# Sequence edits to a minibinder against a YdhG-like protein

The target was a bacterial YdhG-like domain-containing protein.

Target sequence: MPKSAAKPGAPQKQPAKKPVNKKSGNKTQATSASVRAFIDAVADPAQRADAETILALMKAATGEEPAMWGPSIIGFGRYHYKYDSGREGEMCRIGFSPRKGQTVLYMIPGYEDVPDLMARLGKVKTGKSCLYIKKLADIDMAALRELIAQSLRVMDEKYPR

Starting binder sequence: QVVLKNSDDKEAVEFPVTLDDGTEYYFRVYREDGEVYVEPLSGQDVTLYDVDATPIGSEDMDMVDFYFRDENGNTQRVLVFADLKTGTVDVSLA

Backbone model:
């Protein structure tokens, strides 16, 4: 296990270069890129099958057609955000991304308000809005449907339509 | 897997990305003039591209998606959920 006082892993202090590919005025947005092509390119057949299942679940829950959001996110619906900082744009209401070794689901409201549902869900890890699933076979699919529905209810309340 | 950098700079987080072979690369996500940036921290010769940053759920929480070429010439894709107010991150490889 890495030690909490791990000095060998500390970053070297050097003047950092400015980002070479900084996105300027470019936010994650829906693209014309093919969702089908993206899913078909998922190398692991089991993960590709899981992606098809999640695609169907989110399509059914939203009533929306999927779209690619940025290079890697399959998203459904959209909402408009405008923050006090002046940051403004659109984002999908719910989405997912097949990643190496796991599939990440994005539920913007997060999971802190549904601990009993999370306890039923199965083998997952969470971040704030991220849900990390290695395989759907480890997941209570009824609990997942409930979680998706709950997330969309919260989104509908905060961002009507 | 996630490393929180303690900093007085509420507009930045730093984190490692560990590849399957144990090689580590270090990056910084920061905000400047209302825009979000990614940069490498080490003396490693790392080229970033296709950087995308989008607020998610709040103005201080960003979903950052970027690619880099590792020292073996392989393209790596990184997803970072960065909370620039609290200095916390969640990092995963594609």
């Amino acid at each position: 296990m890495p030690k909490s006082a791990a000095k060998p892993g500390a970053p070297q202090k050097q003047p950092a270069k400015k980002p070479v590919n900084k996105k300027s005025g470019n936010k994650t947005q829906a693209t014309s890129a093919s969702v089908r092509a993206f899913i078909d390119a998922v190398a692991d057949p089991a993960q590709r099958a899981d992606a098809e299942t999640i695609l169907a679940l989110m399509k059914a829950a939203t009533g929306e057609e999927p779209a690619m959001w940025g290079p890697s996110i399959i998203g459904f619906g959209r909402y408009h955000y405008k923050y006090d900082s002046g940051r403004e744009g659109e984002m999908c209401r719910i989405g997912f991304s097949p990643r190496k070794g796991q599939t990440v689901l994005y539920m913007i409201p997060g999971y802190e308000d549904v601990p009993d549902l999370m306890a039923r869900l199965g083998k997952v890890k969470t971040g704030k809005s991220c849900l990390y699933i290695k395989k759907l076979a480890d997941i209570d699919m009824a609990a997942l449907r409930e979680l998706i529905a709950q997330s969309l209810r919260v989104m509908d309340e905060k961002y009507p339509r | 897997q996630v490393v929180l950098k303690n900093s007085d700079d509420k507009e930045a987080v730093e984190f490692p990305v560990t590849l399957d072979d144990g090689t580590e690369y270090y990056f910084r996500v920061y905000r400047e003039d209302g825009e979000v940036y990614v940069e490498p921290l080490s003396g490693q010769d790392v080229t970033l591209y296709d950087v995308d940053a989008t607020p998610i759920g709040s103005e201080d929480m960003d979903m950052v998606d970027f690619y880099f070429r590792d020292e073996n010439g392989n393209t790596q894709r990184v997803l970072v959920f960065a909370d620039l107010k609290t200095g916390t991150v969640d990092v995963s490889l594609a």

All structures and effects on binding described here were computed predictions, not measurements.

## 1. D52F+A53V

The predicted grip of the D52F+A53V variant on the target tightened, making it the current lead. Binder D52 had lain against target K23 and K27 and hydrogen-bonded to T28, whereas F52 contacted N26 and P71. On the same strand, A53 had only grazed target K23 and R87; V53 met G25 and formed backbone hydrogen bonds with N26 and T28. The binder repositioned, gaining a backbone pairing between its V38 and target K23. Valine favors extended strands and may have helped secure this target loop, although neither edit was tested alone.

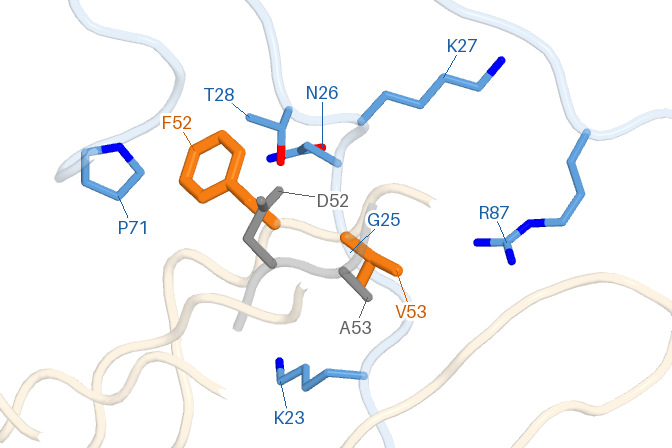
D52F+A53V near target G25, N26, T28 and P71, with old side chains gray, new ones orange and target residues blue. Throughout, dashed lines are the polar contacts of just the one model drawn; a bond that most other predictions lack is treated as absent in the text.

## 2. S42E+F52I

S42E+F52I was probably destabilizing for predicted binding and was not retained. Binder loop position 42, previously without a consistent partner, reached target K13. I52 contacted target N26, K27 and T28 but not P71, and the displaced binder lost its E32 salt bridge to target K22. Aromatic rings pair well with proline, which may explain a preference for phenylalanine.

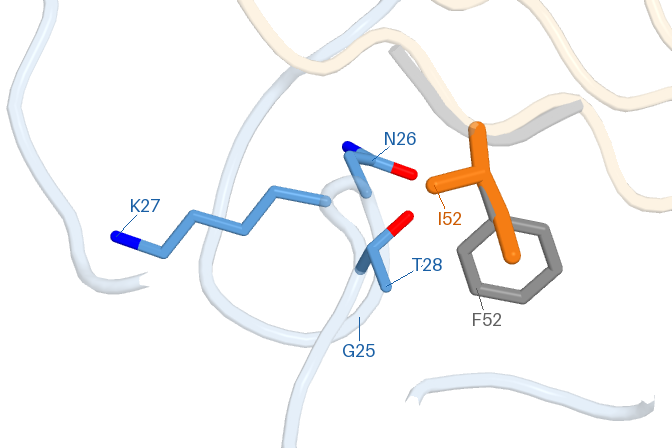
F52I near target G25, N26, K27 and T28, with the earlier binder superimposed on the new pose.

## 3. F52Y+D65V

Where F52Y+D65V was made, predicted affinity fell sharply, and no reliable complex was modelled. In the current lead, binder F52 and D65 both touched target P71, and D65 hydrogen-bonded to S72. Valine cannot make that side-chain bond, while tyrosine adds a hydroxyl that needs water or a partner. Either could have been responsible.

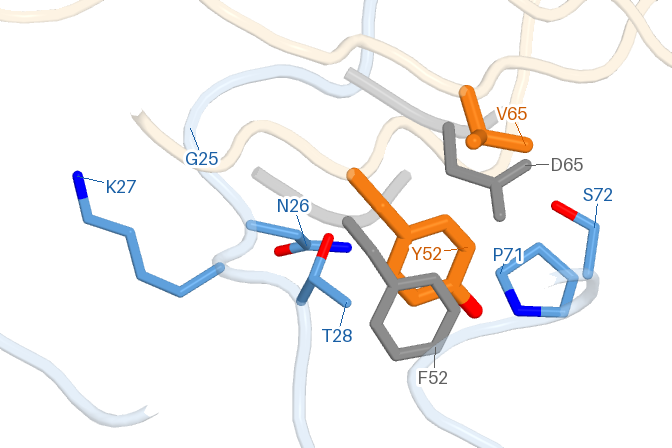
F52Y+D65V near target N26, P71 and S72.

## 4. T54M+D62F

The modelled grip of T54M+D62F loosened. Binder strand residue T54 had contacted target T28 and M91; the longer methionine reached I73 and M91 in a shifted complex. F62 gave up the salt bridge from binder D62 to target R87 and found no lasting replacement, a plausible cost of removing the charge.

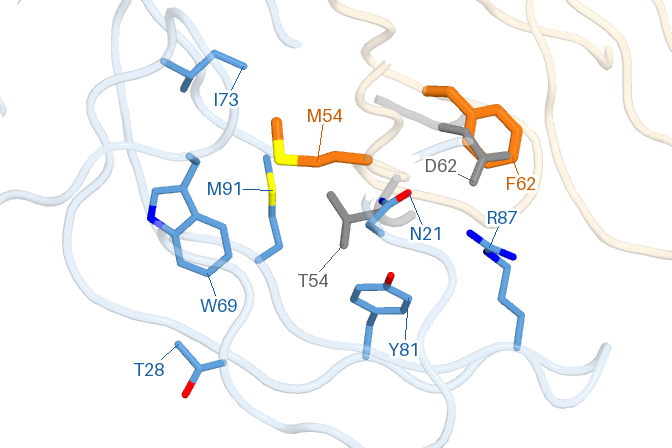
T54M+D62F near target T28, I73, R87 and M91.

## 5. F52T+G57D

F52T+G57D was strongly destabilizing for predicted binding, leaving the binder's placement uncertain. Threonine removed the ring that had met target N26 and P71. Binder loop residue G57 had only brushed target Y83 and I108, but glycine tolerates backbone angles that other residues resist, so aspartate may have strained the loop.

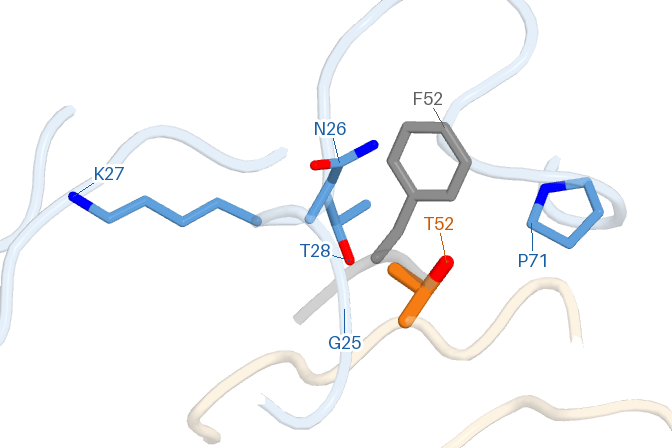
F52T near target N26, T28 and P71.

## 6. R28L+P55I

With R28L+P55I, computed affinity dropped steeply, and no dependable binding mode emerged. Binder strand residue R28 had no regular partner on the target, whereas P55 had nestled against target Y81, Y83 and R87. Proline's compact ring suits such an aromatic patch, making P55I the likelier, though unproven, cause.

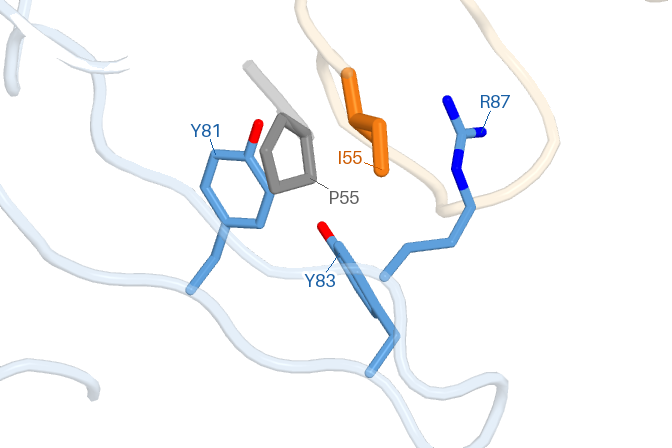
P55I near target Y81, Y83 and R87.

## 7. I56V+E59R

The predicted grip of I56V+E59R loosened greatly, and the complex was poorly defined. Valine shortened a binder side chain that had touched target I108. Binder loop residue E59 had rested against target Y83 and hydrogen-bonded to S85 and, through its backbone, R87. Arginine reversed its charge and probably could not accept the same side-chain bonds.

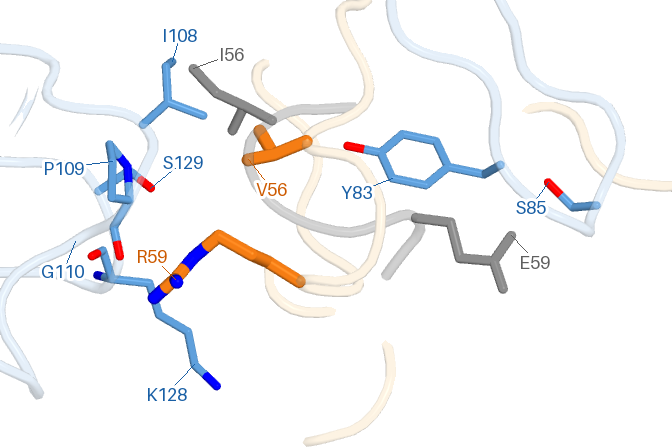
I56V+E59R near target Y83, S85 and I108, with the variant superimposed on the earlier pose.

## 8. E59F+R77K

E59F+R77K was destabilizing for modelled binding. Binder F59 left the glutamate's site at target Y83 and S85 for P109, G110 and K128. On a binder strand, K77 lost the hydrogen bond that arginine had made to the target P71 backbone. The binder also moved, separating its I56 from target I108. The ring's new contacts apparently did not offset these losses.

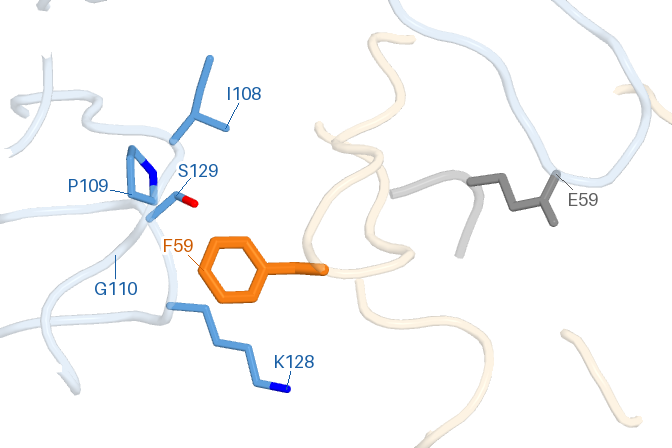
E59F near target P109, G110 and K128, with the earlier binder superimposed on the new pose.

## 9. E59Y+M63S

Where E59Y+M63S was made, predicted affinity fell markedly, and the binder could not be placed reliably. Tyrosine replaced the binder glutamate that had bonded to target S85, while serine removed the nonpolar bulk that binder strand residue M63 had set against target I73. Together with variants 7 and 8, this suggested a preference for E59, although every replacement had a companion edit.

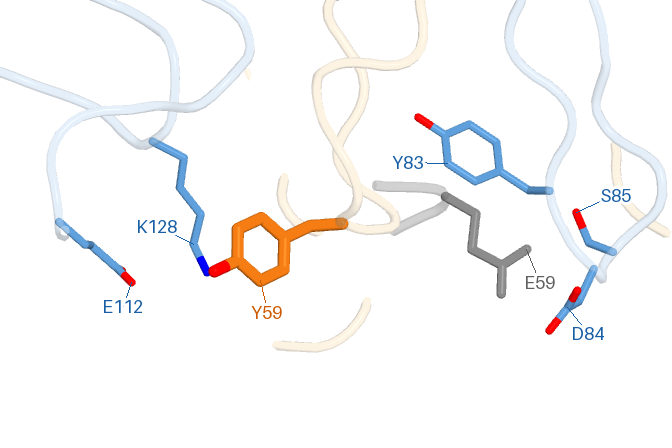
E59Y near target Y83, D84 and S85, with the variant superimposed on the earlier pose.

## 10. S58K+F81I

The computed grip of S58K+F81I weakened. Binder loop position 58 only skimmed target Y83 with either residue. Binder strand residue F81 had contacted target Y106 and C130, but isoleucine kept only C130. The complex rearranged, and a new salt bridge from binder D65 to target R99 did not rescue it. Losing Y106 may have mattered.

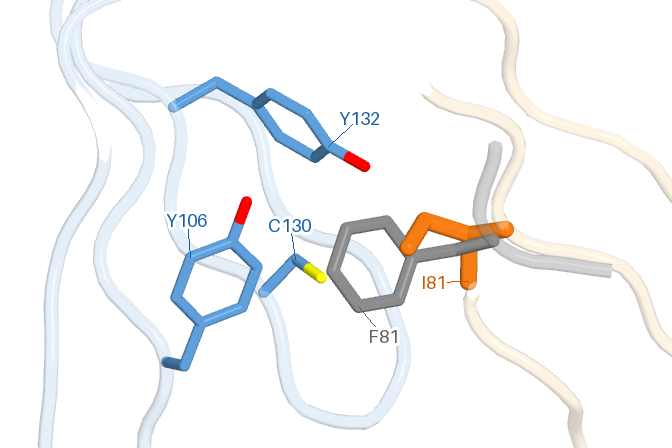
F81I near target Y106, C130 and Y132.

## 11. D62E+R77L

D62E+R77L was stabilizing for predicted binding and became the current lead. Binder E62 preserved the salt bridge to target R87 with a longer side chain. L77 exchanged arginine's hydrogen bond to the target P71 backbone for nonpolar contact with that proline. Since lysine had made neither interaction, a hydrophobic group may suit this site, but the gain could not be assigned to one edit. It came despite binder E59 losing some hydrogen bonds.

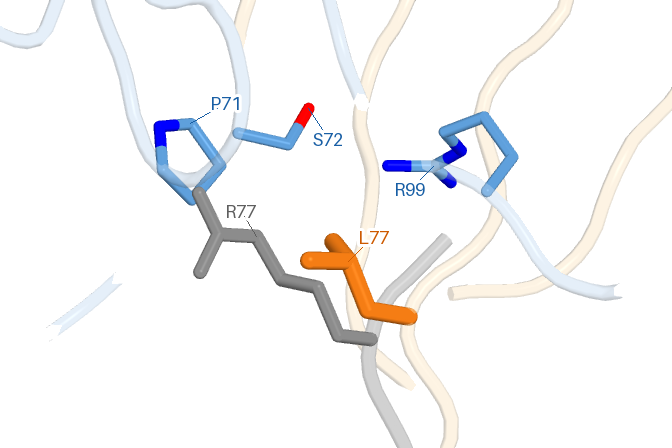
R77L near target P71, S72 and R99.

## 12. D45E+E71D

With D45E+E71D, predicted affinity was essentially preserved, and the current lead stood. Both binder loop positions kept their negative charge, and neither engaged the target consistently before or after, so side-chain length presumably mattered little.

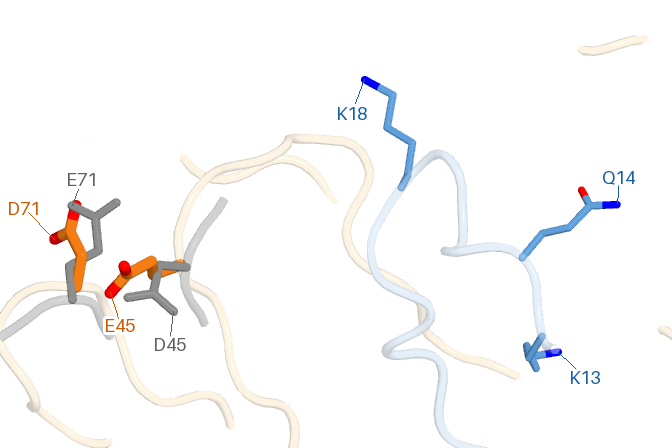
D45E+E71D with target K13, Q14 and K18.

## 13. Q44Y+S92Y

The modelled grip of Q44Y+S92Y loosened. Binder loop position 44 remained uninvolved. Strand residue Y92 kept serine's backbone hydrogen bond to target R99 and additionally reached Q102 and Y132. However, the binder shifted and its D90 lost contact with target Y132, so the larger ring may have crowded an existing arrangement.

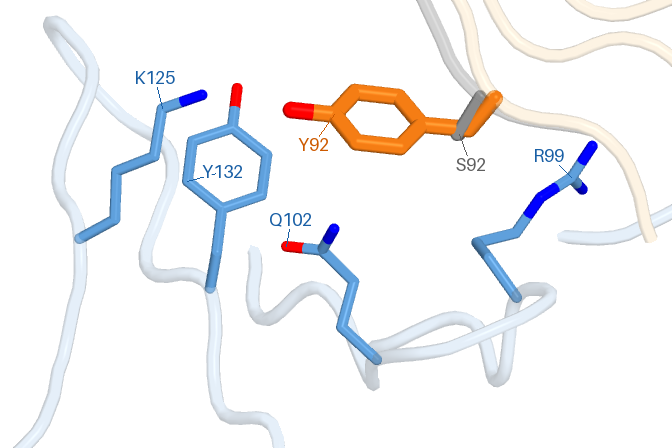
S92Y near target R99, Q102 and Y132.

## 14. F52L+E62P

F52L+E62P was destabilizing for computed binding. Binder L52 contacted target T28, W69 and G70 instead of P71. P62 abolished the salt bridge to target R87, as F62 had, and proline can also distort a strand. In the altered complex, binder V36 and V38 lost their backbone pairing with target G25 and K23.

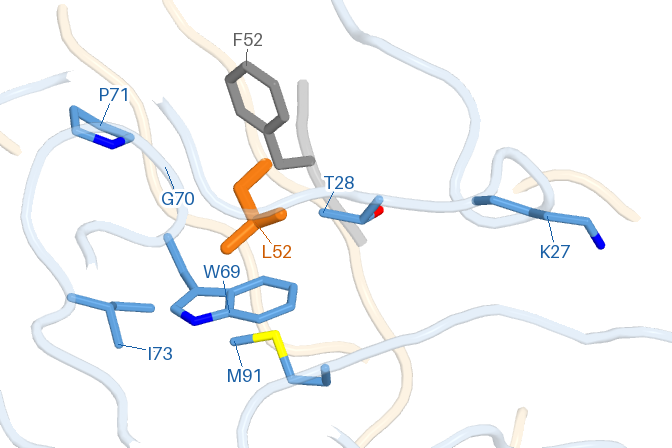
F52L near target T28, W69, G70 and P71.

## 15. K5R+Y26W

Where K5R+Y26W was made, predicted affinity was about the same, and the edits were not kept. Binder strand position 5 had no persistent target partner with either residue. Binder Y26 had only grazed target A10, and tryptophan made no lasting contact, consistent with both positions being peripheral.

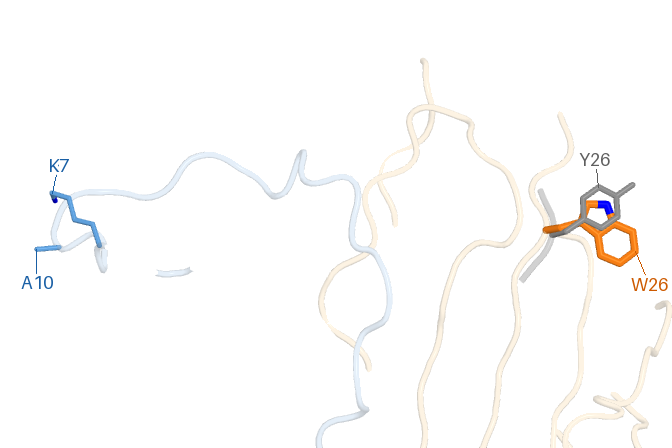
Y26W with target K7 and A10.

## 16. L4R+F81E

The predicted grip of L4R+F81E tightened, and it became the current lead. Binder position 4 merely lost marginal contact with target S4 and A5. F81 had lain against target V104, Y106 and C130. Glutamate kept Y106 and C130, formed a salt bridge with R99, and hydrogen-bonded to Y106 and Y132. An arginine and tyrosine hydroxyls offer a carboxylate partners that neither phenylalanine nor isoleucine can hydrogen-bond with. F81E therefore seemed the likelier contributor, although it was not isolated and binder D83 lost its salt bridge to target K128.

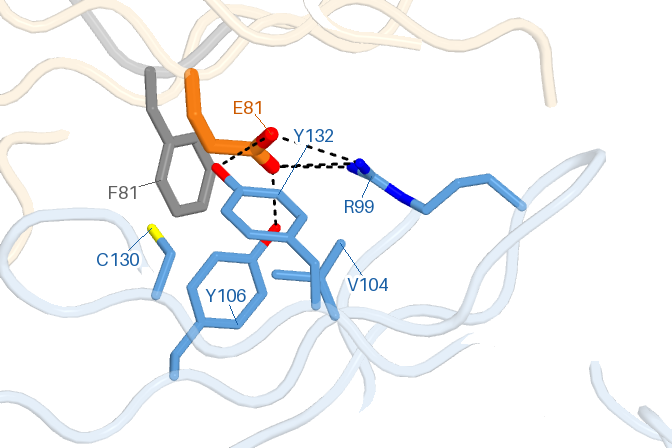
F81E near target R99, Y106, C130 and Y132.

## 17. E39P+G57Q

E39P+G57Q was strongly destabilizing for predicted binding. Binder strand residue E39 had contacted target V20 and K22, whereas proline only brushed N21. Binder Q57 reached target P109, but the complex shifted and binder V38 lost its backbone pairing with target K23. Proline may have disrupted that strand, and removing glycine may have strained the loop, as proposed for variant 5.

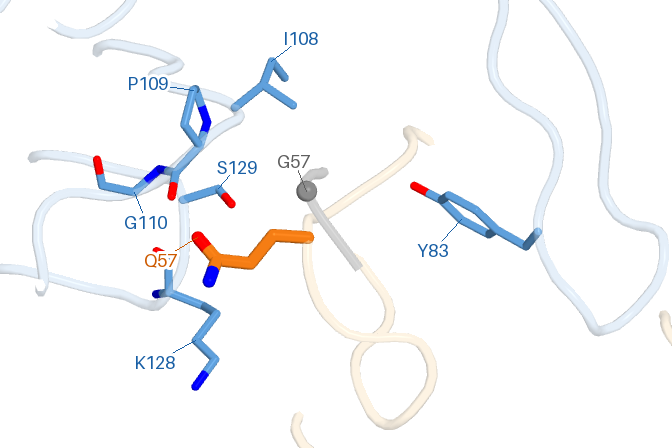
G57Q near target Y83, I108 and P109.

## 18. R31L+L79F

With R31L+L79F, computed affinity slipped. Leucine removed the positive charge that binder strand residue R31 had held near target R87, and F79 kept the contacts of binder L79 with target S72 and R99. Neither change obviously explained the decline. Binder E81 and Y67 lost packing against target Y106 and P71, respectively, perhaps because of the bulkier ring.

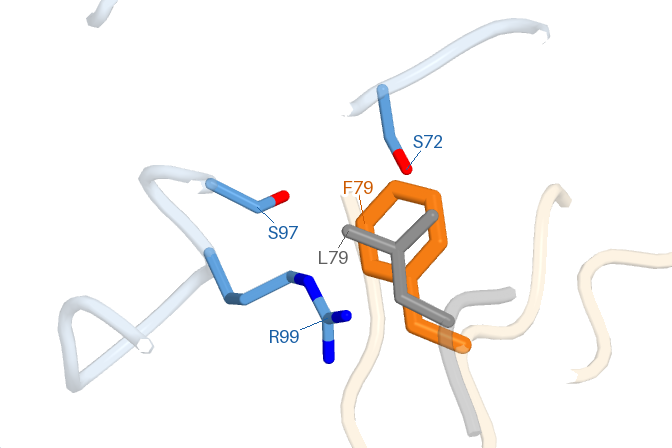
L79F near target S72, S97 and R99.

## Final design and the target's preferences

Variant 16 was the best overall, carrying L4R+D52F+A53V+D62E+R77L+F81E. Its interface was modelled confidently, and its predicted binding was far stronger than that of the starting design.

Final binder sequence: QVVRKNSDDKEAVEFPVTLDDGTEYYFRVYREDGEVYVEPLSGQDVTLYDVFVTPIGSEDMEMVDFYFRDENGNTQLVLVEADLKTGTVDVSLA

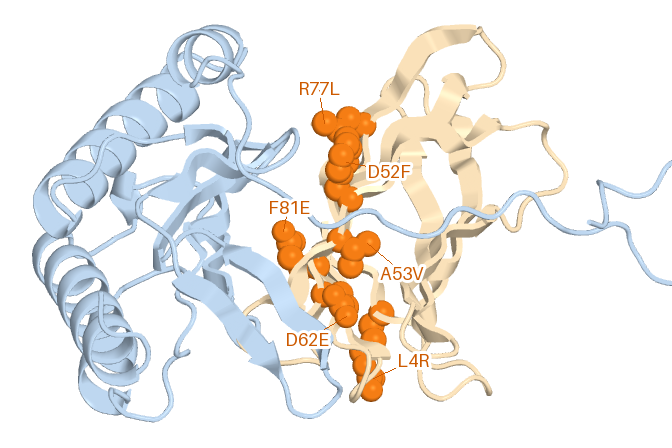
The final complex, with the target pale blue, the binder pale orange and side chains differing from the start as orange spheres.

The predictions favored a binder whose strands paired with the target's K23–T28 loop through V36, V38, V51 and V53. They favored nonpolar side chains at F52 and L77 around target P71, proline at 55 against target Y81 and Y83, and methionine at 63 against target I73. Acidic side chains suited sites with matching partners: binder E81 at target R99, Y106 and Y132, E62 at R87, E59 at S85 and D65 at S72. Glycine appeared preferable at binder position 57.

Because the edits came in pairs, these preferences remain inferences. The predictions argued against replacing binder F52, removing those acidic groups, introducing proline at strand positions 39 or 62, and placing aromatic rings at 79 or 92. Conservative changes away from the interface made little predicted difference.